Reading a nanobody interface with an Anaerolineae carrier protein

The starting design is a nanobody of 126 residues, modeled with all three CDR loops against a patch of helices and loops on its target, a carrier domain-containing protein from Anaerolineae. Every structure and every change in binding here comes from computation, not measurement.

The target sequence: MDGKKLRCLRNARRCLANRKGSSIKKKDIKMDKKTIIEKLEKRIVSDILKEPGRTIAFDEALISSGLIDSFSMVDIALIVEDLFDVQIDDAELSADTFDTLDQLADLIQQRL

The starting design: QVQLVESGGGLVQAGGSLRLSCAVSGRTLSIYAVGWFRQAPGKEREFVATIRWSDGRALYADSVKGRFTISRDTAKNMVFLQMNSLKIEDTALYYCAVDLNRGGLPFFSTEKYDYWGQGTQVTVSS

Structure prediction before any mutation:
Amino acid sequence: MDGKKLRCLRNARRCLANRKGSSIKKKDIKMDKKTIIEKLEKRIVSDILKEPGRTIAFDEALISSGLIDSFSMVDIALIVEDLFDVQIDDAELSADTFDTLDQLADLIQQRL
Amino acid sequence: QVQLVESGGGLVQAGGSLRLSCAVSGRTLSIYAVGWFRQAPGKEREFVATIRWSDGRALYADSVKGRFTISRDTAKNMVFLQMNSLKIEDTALYYCAVDLNRGGLPFFSTEKYDYWGQGTQVTVSS
Repeated sequence: MDGKKLRCLRNARRCLANRKGSSIKKKDIKMDKKTIIEKLEKRIVSDILKEPGRTIAFDEALISSGLIDSFSMVDIALIVEDLFDVQIDDAELSADTFDTLDQLADLIQQRL
Repeated sequence: QVQLVESGGGLVQAGGSLRLSCAVSGRTLSIYAVGWFRQAPGKEREFVATIRWSDGRALYADSVKGRFTISRDTAKNMVFLQMNSLKIEDTALYYCAVDLNRGGLPFFSTEKYDYWGQGTQVTVSS
């Protein structure tokens, strides 16, 4: 895919501001997955792990590794709602639903 | 290696209150969390509340938020469930259970809990 055309598609809301002679089309504008992962990592390491200089690889296990305490999984749902206005139910807070930042970002993208 | 005994169940009118107790004994040094579950006739055992032993952080099922309060006494190895504004739907056999933190299972999953009591009956009448 042409990167320049992707950038135009990603900014479709700005294109909708032009009313003269243009058709208004609702486009599914999705935040870049890399950006979602970066925002999640920053909040998780600062707010949950309390280690702001730490990094988490995008494919590092969060739940099954024990890195994120089972009680702290609720805090992940709160962070996701705060950052992205996306709801994750308590029943979804398990390794079966997501276990990495990559998988969590996919889930968030689907619900944007 | 861990024994749990629930008490405090009984018959109560809708809108009333009960306090359940759970005495934990045996090898208690490894307790990560203690939870309450309940089972109504013909239904599966469902999560009610859990408390992290180290700091007392509590989590609740949505159906009981604002009505039930879990607490613990680490000196006596006891856990309590204060149940207020009881509804007919709260009628169930209530179990306490000990979580030794043996994996990445969800806090509401029965599989996360290693030891279980025999249960105490709560019956809410209209």

Numbering runs sequentially along each chain and follows no antibody scheme. The binder surrounds target Phe71 with Tyr32 and Ala33 from CDR1 and Thr50, Arg52, Arg57 and Leu59 from CDR2. Arg52 and Arg57 also form salt bridges with target Asp69 and Asp75, respectively. In CDR3, Pro106 rests on target Ser94, Phe107 on target Val74 and Asp90, and Phe108 on target Asp90 and Ala91. The binder's framework Asp62 lies near the like charge of target Asp90. This is our initial working design, the best so far, on which new designs are built and against which they are judged.

For the A33T+R52T variant, we'd expect binding to be far weaker than the working design's. Both original residues touch target Phe71, and Arg52 pairs with target Asp69. A branched threonine might crowd the ring or cover it poorly, but the variant has no reliable placement in which to check this.

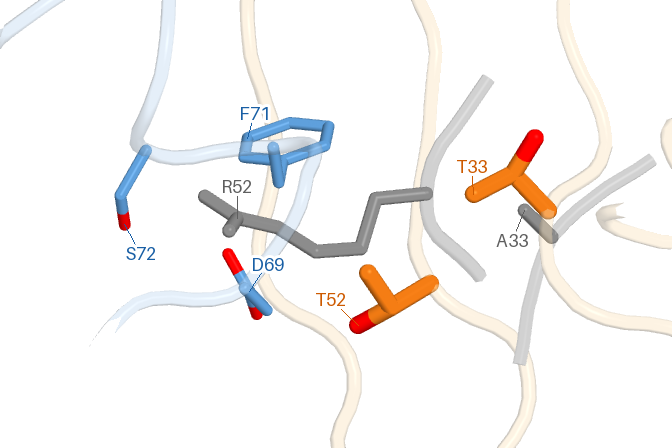
R52T and A33T near target Asp69, Phe71 and Ser72, with old side chains gray, new ones orange and target residues blue. Each close-up shows one of several predicted models, with close polar atoms joined by dashes; the text goes by what most predictions agree on, which may be fewer bonds.

Against the target, Y32G+L59F+G104S makes for a worse predicted binder. Glycine gives up Tyr32's hydrogen bond to target Asp69 and its contact with target Phe71. Phe59 keeps leucine's partners, and Ser104 in CDR3 settles on target Ile63. The binder shifts, bringing Phe107 onto target Phe71 while Arg57 loses its packing there. Removing the ring at position 32 is one plausible cost.

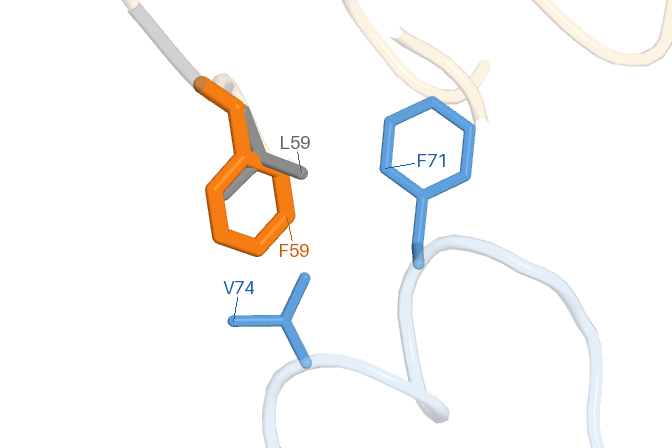
L59F beside target Phe71 and Val74, with the old binder laid onto the new pose.

In the R52H+R57L variant, predicted recognition of the target is far poorer than in the working design. No dependable pose emerges. Neither replacement has arginine's reach or steady positive charge, so giving up the salt bridges to both target Asp69 and Asp75 may be too much.

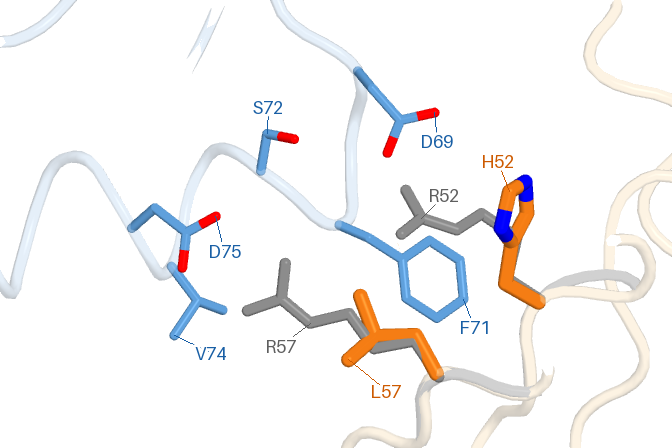
R57L and R52H laid onto the earlier pose, near target Asp69, Phe71 and Asp75.

In this binder, I51L+L59F+F107E is expected to reduce binding. Position 51 in CDR2 only grazes target Phe71 either way. In a shifted pose, Phe59 trades target Val74 for Ser70, and Glu107 leaves target Val74 and Asp90 to hydrogen-bond with that same serine. Pro106 loses target Ser94, although Arg52 and Arg57 gain hydrogen bonds. An acid probably suits the spot between a valine and an aspartate poorly.

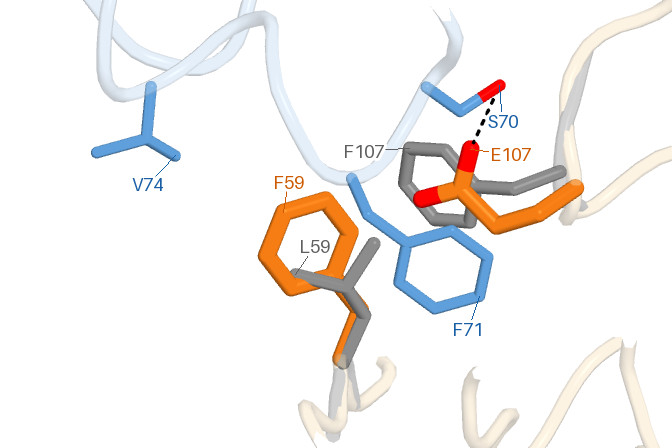
F107E and L59F near target Ser70, Phe71 and Val74, with the old binder laid onto the new pose.

Modeling suggests that R57N+F108Y greatly loosens binding relative to the working design. Asparagine cannot reproduce Arg57's salt bridge to target Asp75, and tyrosine adds a hydroxyl where Phe108 meets target Asp90 and Ala91. Either could matter, and the variant's position is too uncertain to tell.

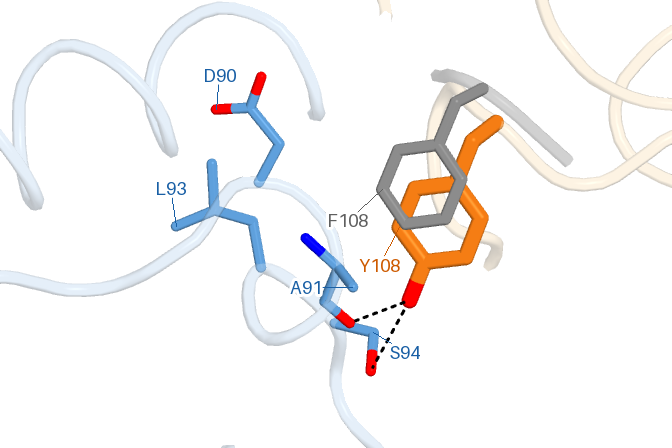
F108Y beside target Asp90, Ala91, Leu93 and Ser94.

Versus the working design, R52Y+F108L is predicted to bind far worse. A bulky neutral ring replaces the arginine that meets target Asp69 and Phe71, while a smaller side chain replaces the ring on target Asp90 and Ala91. With no trustworthy pose, this design cannot separate the two effects.

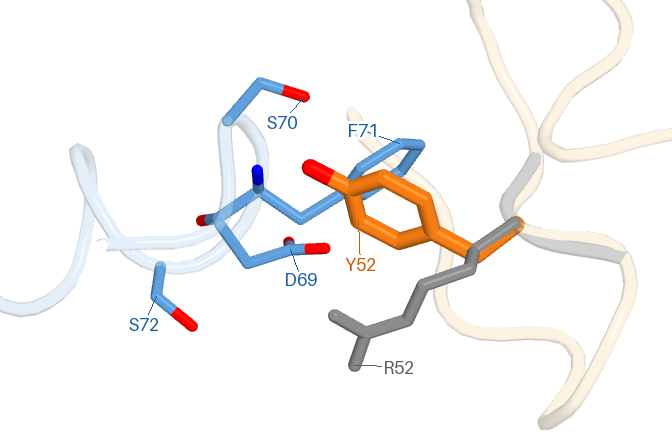
R52Y laid onto the earlier pose, near target Asp69, Ser70, Phe71 and Ser72.

For the Y32F+R52S variant, we'd expect binding about on par with the working design's. Phe32 loses the hydrogen bond but lies against target Asp69 and Phe71. Ser52 still touches target Phe71, and Arg57 gains a hydrogen bond to that residue's backbone. The Arg52 salt bridge is thus dispensable in this setting, so its loss alone is a doubtful explanation for the earlier setbacks. We keep the starting design.

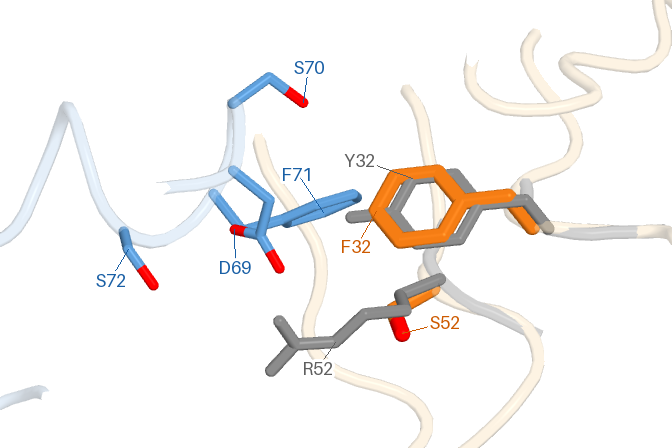
Y32F and R52S beside target Asp69 and Phe71.

Against the target, Y32F+L100A makes for a better predicted binder. Phe32 again lies against target Asp69 and Phe71. Position 100 in CDR3 has no lasting target contact before or after, but nearby Arg102 gains a salt bridge to target Asp69. The smaller alanine may let the loop settle differently, though neither substitution can take sole credit. Both enter the working design.

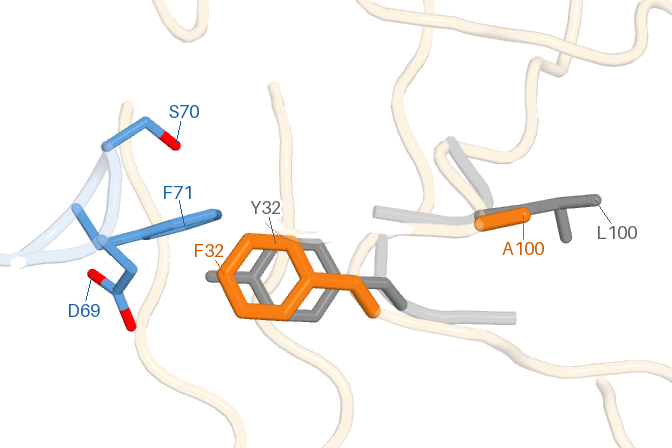
Y32F and L100A, shown with target Asp69, Ser70 and Phe71.

In the G104E+P106F+F108R variant, computed recognition is far poorer than in the working design. Glu104 meets target Ser64, Phe106 lies on target Asp90 and Leu93 instead of Ser94, and Arg108 forms a salt bridge with that aspartate. Meanwhile Leu59, Arg102 and Phe107 lose their respective contacts with target Val74, Asp69 and Asp90. A new charge pair apparently cannot repay so much disruption.

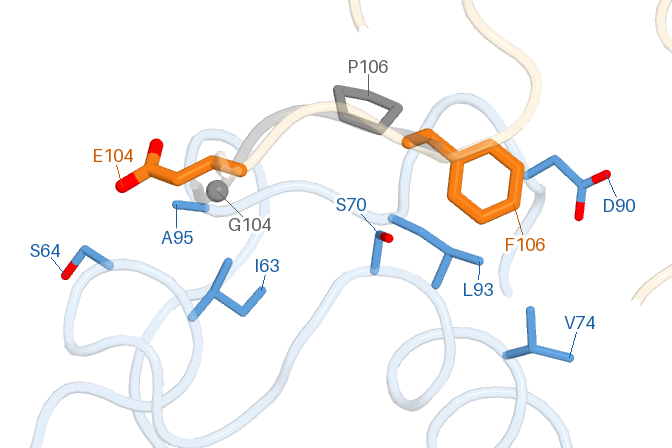
P106F and G104E near target Ser64, Asp90 and Leu93.

In this binder, R102P+E111A+K112Q is predicted to boost binding. Proline surrenders Arg102's salt bridge to target Asp69 and its hydrogen bond to the backbone of target Gly66. Further along CDR3, position 111 still makes no steady contact and position 112 still only brushes target Ser70. However, Gly104 gains a backbone-to-backbone hydrogen bond with target Ala95, suggesting a loop shape that fits better, perhaps helped by proline's stiffness. All three substitutions carry forward.

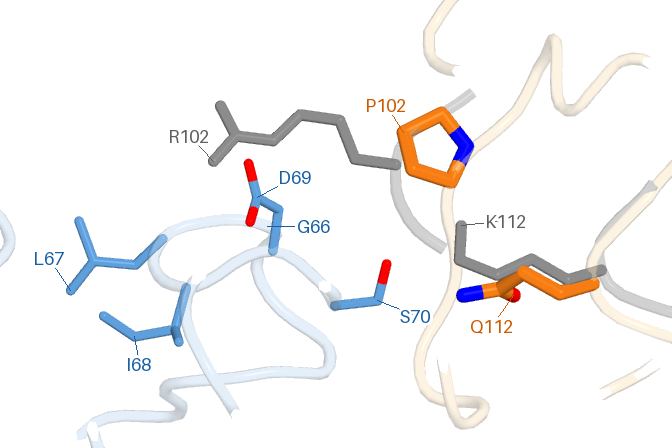
R102P and K112Q, shown with target Gly66, Asp69 and Ser70.

Modeling suggests that F107S+F108M sharply loosens binding relative to the working design. The two rings that cover target Val74, Asp90 and Ala91 are gone, and no convincing pose remains. A small polar serine and a flexible methionine probably supply too little firm packing together.

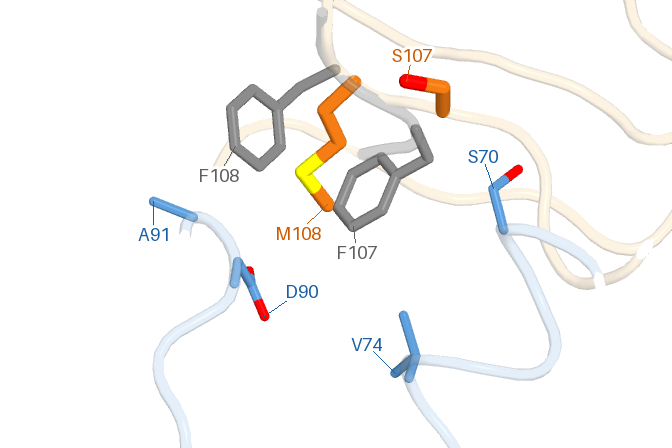
F107S and F108M laid onto the earlier pose, near target Val74, Asp90 and Ala91.

Versus the working design, I51Q+L59K+F108W is expected to bind far worse. Gln51 stays marginal, and Lys59 keeps target Phe71 but loses Val74. The larger Trp108 spreads over target Val74, Asp90 and Leu93. As the binder shifts, Gly104's backbone bond switches from target Ala95 to Ile63, Pro106 leaves target Ser94, and Arg57 loses the hydrogen bond it makes to the target Phe71 backbone in the working design. Added bulk and charge may together displace the loops.

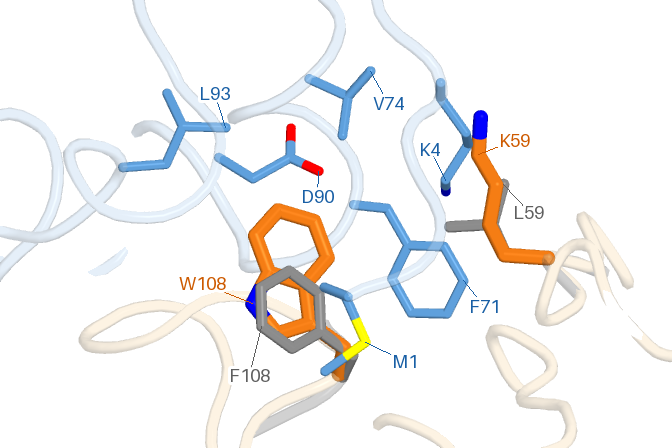
F108W and L59K near target Phe71, Val74, Asp90 and Leu93, with the old binder laid onto the new pose.

For R52Y+F108L, now made in the updated working design, we'd again expect far weaker binding. The original residues still meet target Asp69 and Phe71 at one site and target Asp90 and Ala91 at the other, and the variant again cannot be placed reliably. The intervening substitutions do not rescue this pair.

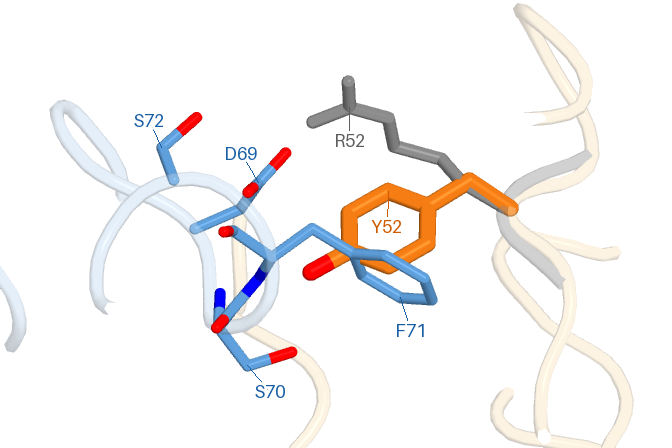
R52Y overlaid on the earlier pose, beside target Asp69 and Phe71.

Against the target, I51F+L105N+F107G makes for a worse binder in the model. Positions 51 and 105 only skim the target, before and after. Gly107 forms a backbone hydrogen bond with target Ser70 but has no side chain to cover target Val74 and Asp90. The pose shifts, Phe108 picks up that valine, and Pro106 moves from target Ser94 to Met73 and Leu93. The hydrogen bonds to the target backbone at Phe71 and Ala95 disappear. The rearrangement seems to compensate incompletely for the missing ring.

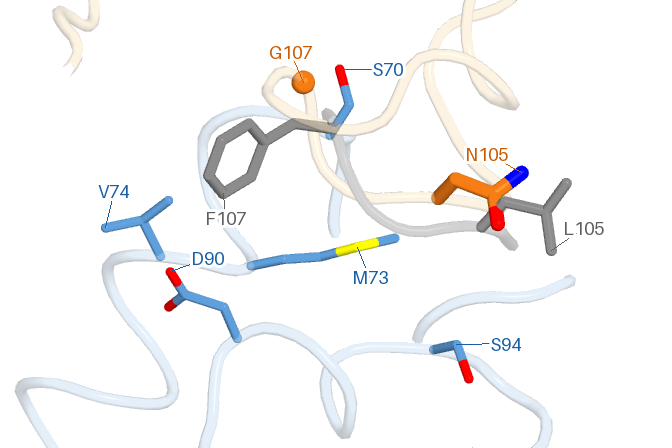
F107G and L105N near target Ser70, Met73, Val74 and Asp90.

In the I51Y+P106M variant, predicted recognition is far poorer than in the working design. Tyr51, like isoleucine, hardly reaches target Phe71. Met106 lies on target Met73 and Leu93 instead of Ser94. Phe107 gains target Ser70, but Leu59 loses target Val74, and the same two hydrogen bonds to the target backbone vanish. Proline may hold CDR3 in a shape that flexible methionine cannot maintain.

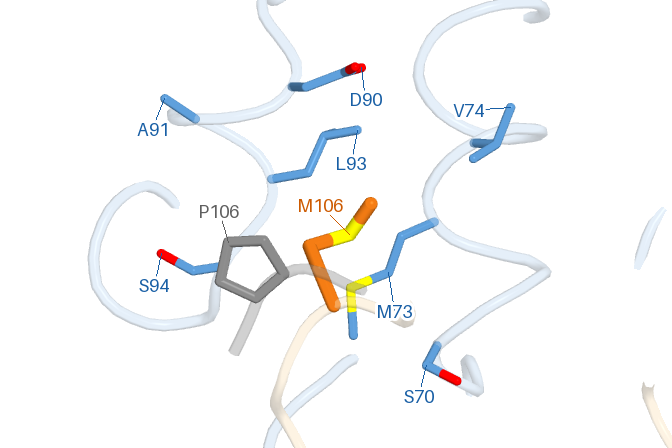
P106M near target Met73, Leu93 and Ser94.

In this binder, F32H+F107L+F108G is computed to reduce binding. His32 keeps target Asp69 but loses Phe71. Leu107 meets target Ser70 and Phe71 instead of Val74 and Asp90, and Gly108 makes no stable contact. Leu105's backbone gains a hydrogen bond to target Ser70 and Pro106 reaches target Ala91, but these seem too little to replace three phenyl rings.

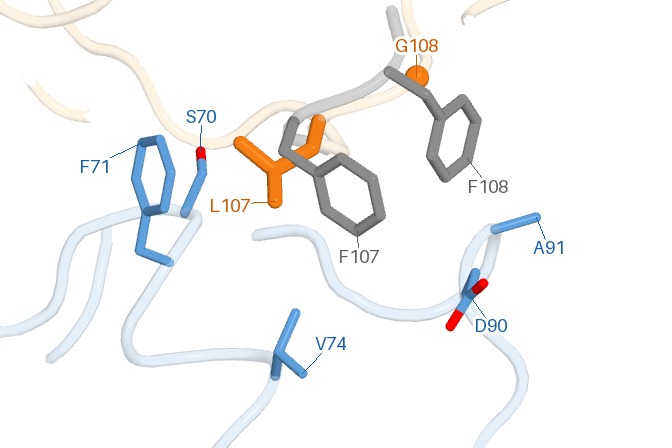
F107L and F108G near target Ser70, Phe71, Val74, Asp90 and Ala91.

Modeling suggests that R57Y+L59K+F107L greatly loosens binding relative to the working design. No credible pose is found. Tyrosine removes the charge that pairs with target Asp75, while the other substitutions alter both side chains covering target Val74. Losing charge pairing and hydrophobic fit together is a likely explanation.

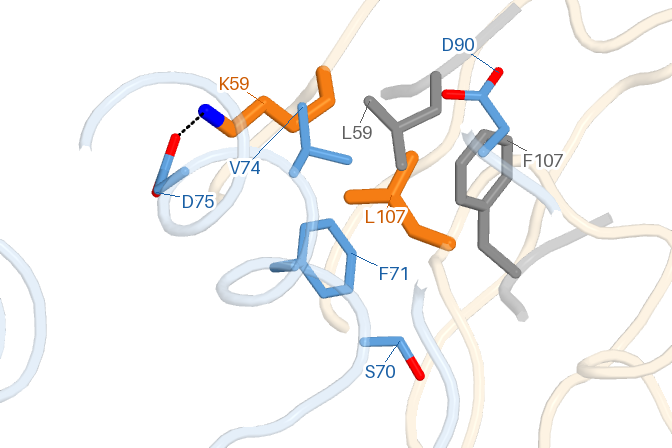
F107L and L59K laid onto the earlier pose, near target Phe71, Val74, Asp75 and Asp90.

Versus the working design, L29S+F108L is predicted to bind better. Position 29 in CDR1 has no persistent target contact in either form. Leu108 keeps target Asp90 and releases Ala91, which binder Pro106 now touches. The smaller side chain may let the loop nestle closer, although Ser29 could contribute indirectly. Since leucine is acceptable here, R52Y becomes the likelier cause of the R52Y+F108L results. Both new substitutions are kept.

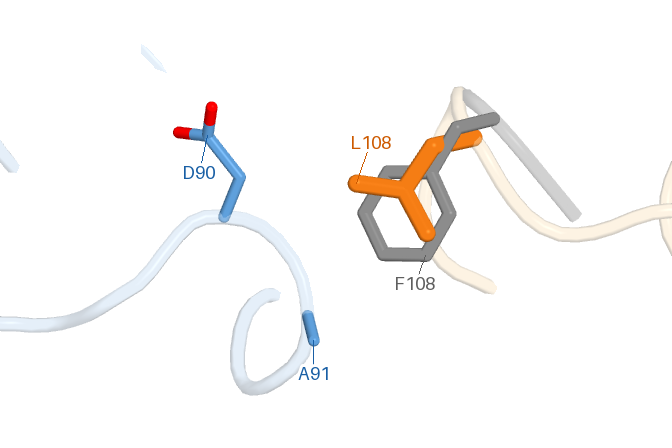
F108L beside target Asp90 and Ala91.

The best design overall is therefore L29S+Y32F+L100A+R102P+F108L+E111A+K112Q. It is predicted to bind far better than the starting design, and its interface is modeled with confidence.

Its sequence: QVQLVESGGGLVQAGGSLRLSCAVSGRTSSIFAVGWFRQAPGKEREFVATIRWSDGRALYADSVKGRFTISRDTAKNMVFLQMNSLKIEDTALYYCAVDANPGGLPFLSTAQYDYWGQGTQVTVSS

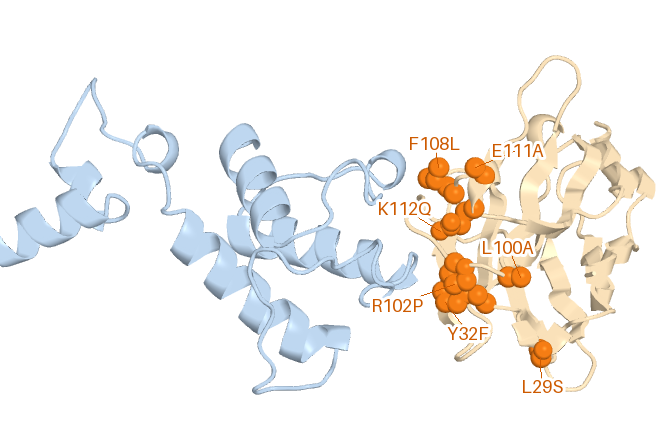
The whole final complex, with the target pale blue, the binder pale orange and side chains that differ from the start shown as orange spheres.

What the predictions favor, first, is a close enclosure of target Phe71, built from binder Phe32, Ala33, Thr50, Arg52, Arg57 and Leu59. They favor a phenyl ring at 32, leucine at 59 to span target Phe71 and Val74, and long positive side chains facing target Asp69 and Asp75. Every design that replaces Arg57 fares far worse, whereas Arg52 can give way to serine, at least alongside Y32F.

In CDR3, the predictions favor Gly104 bonded to the backbone of target Ala95, a rigid Pro106 on target Ala91 and Ser94, an aromatic Phe107 on target Val74 and Asp90, and a medium-sized hydrophobic residue at 108. Each improvement includes a substitution with no steady target contact, so positions around the interface deserve attention too. Because the substitutions always come in groups, these preferences remain inferences. With that caution, the predictions argue against tyrosine at 52, losing the charge at 57, phenylalanine or lysine at 59, replacing Pro106 or Phe107, and accepting a new polar contact at the expense of the packing on target Phe71 and Val74.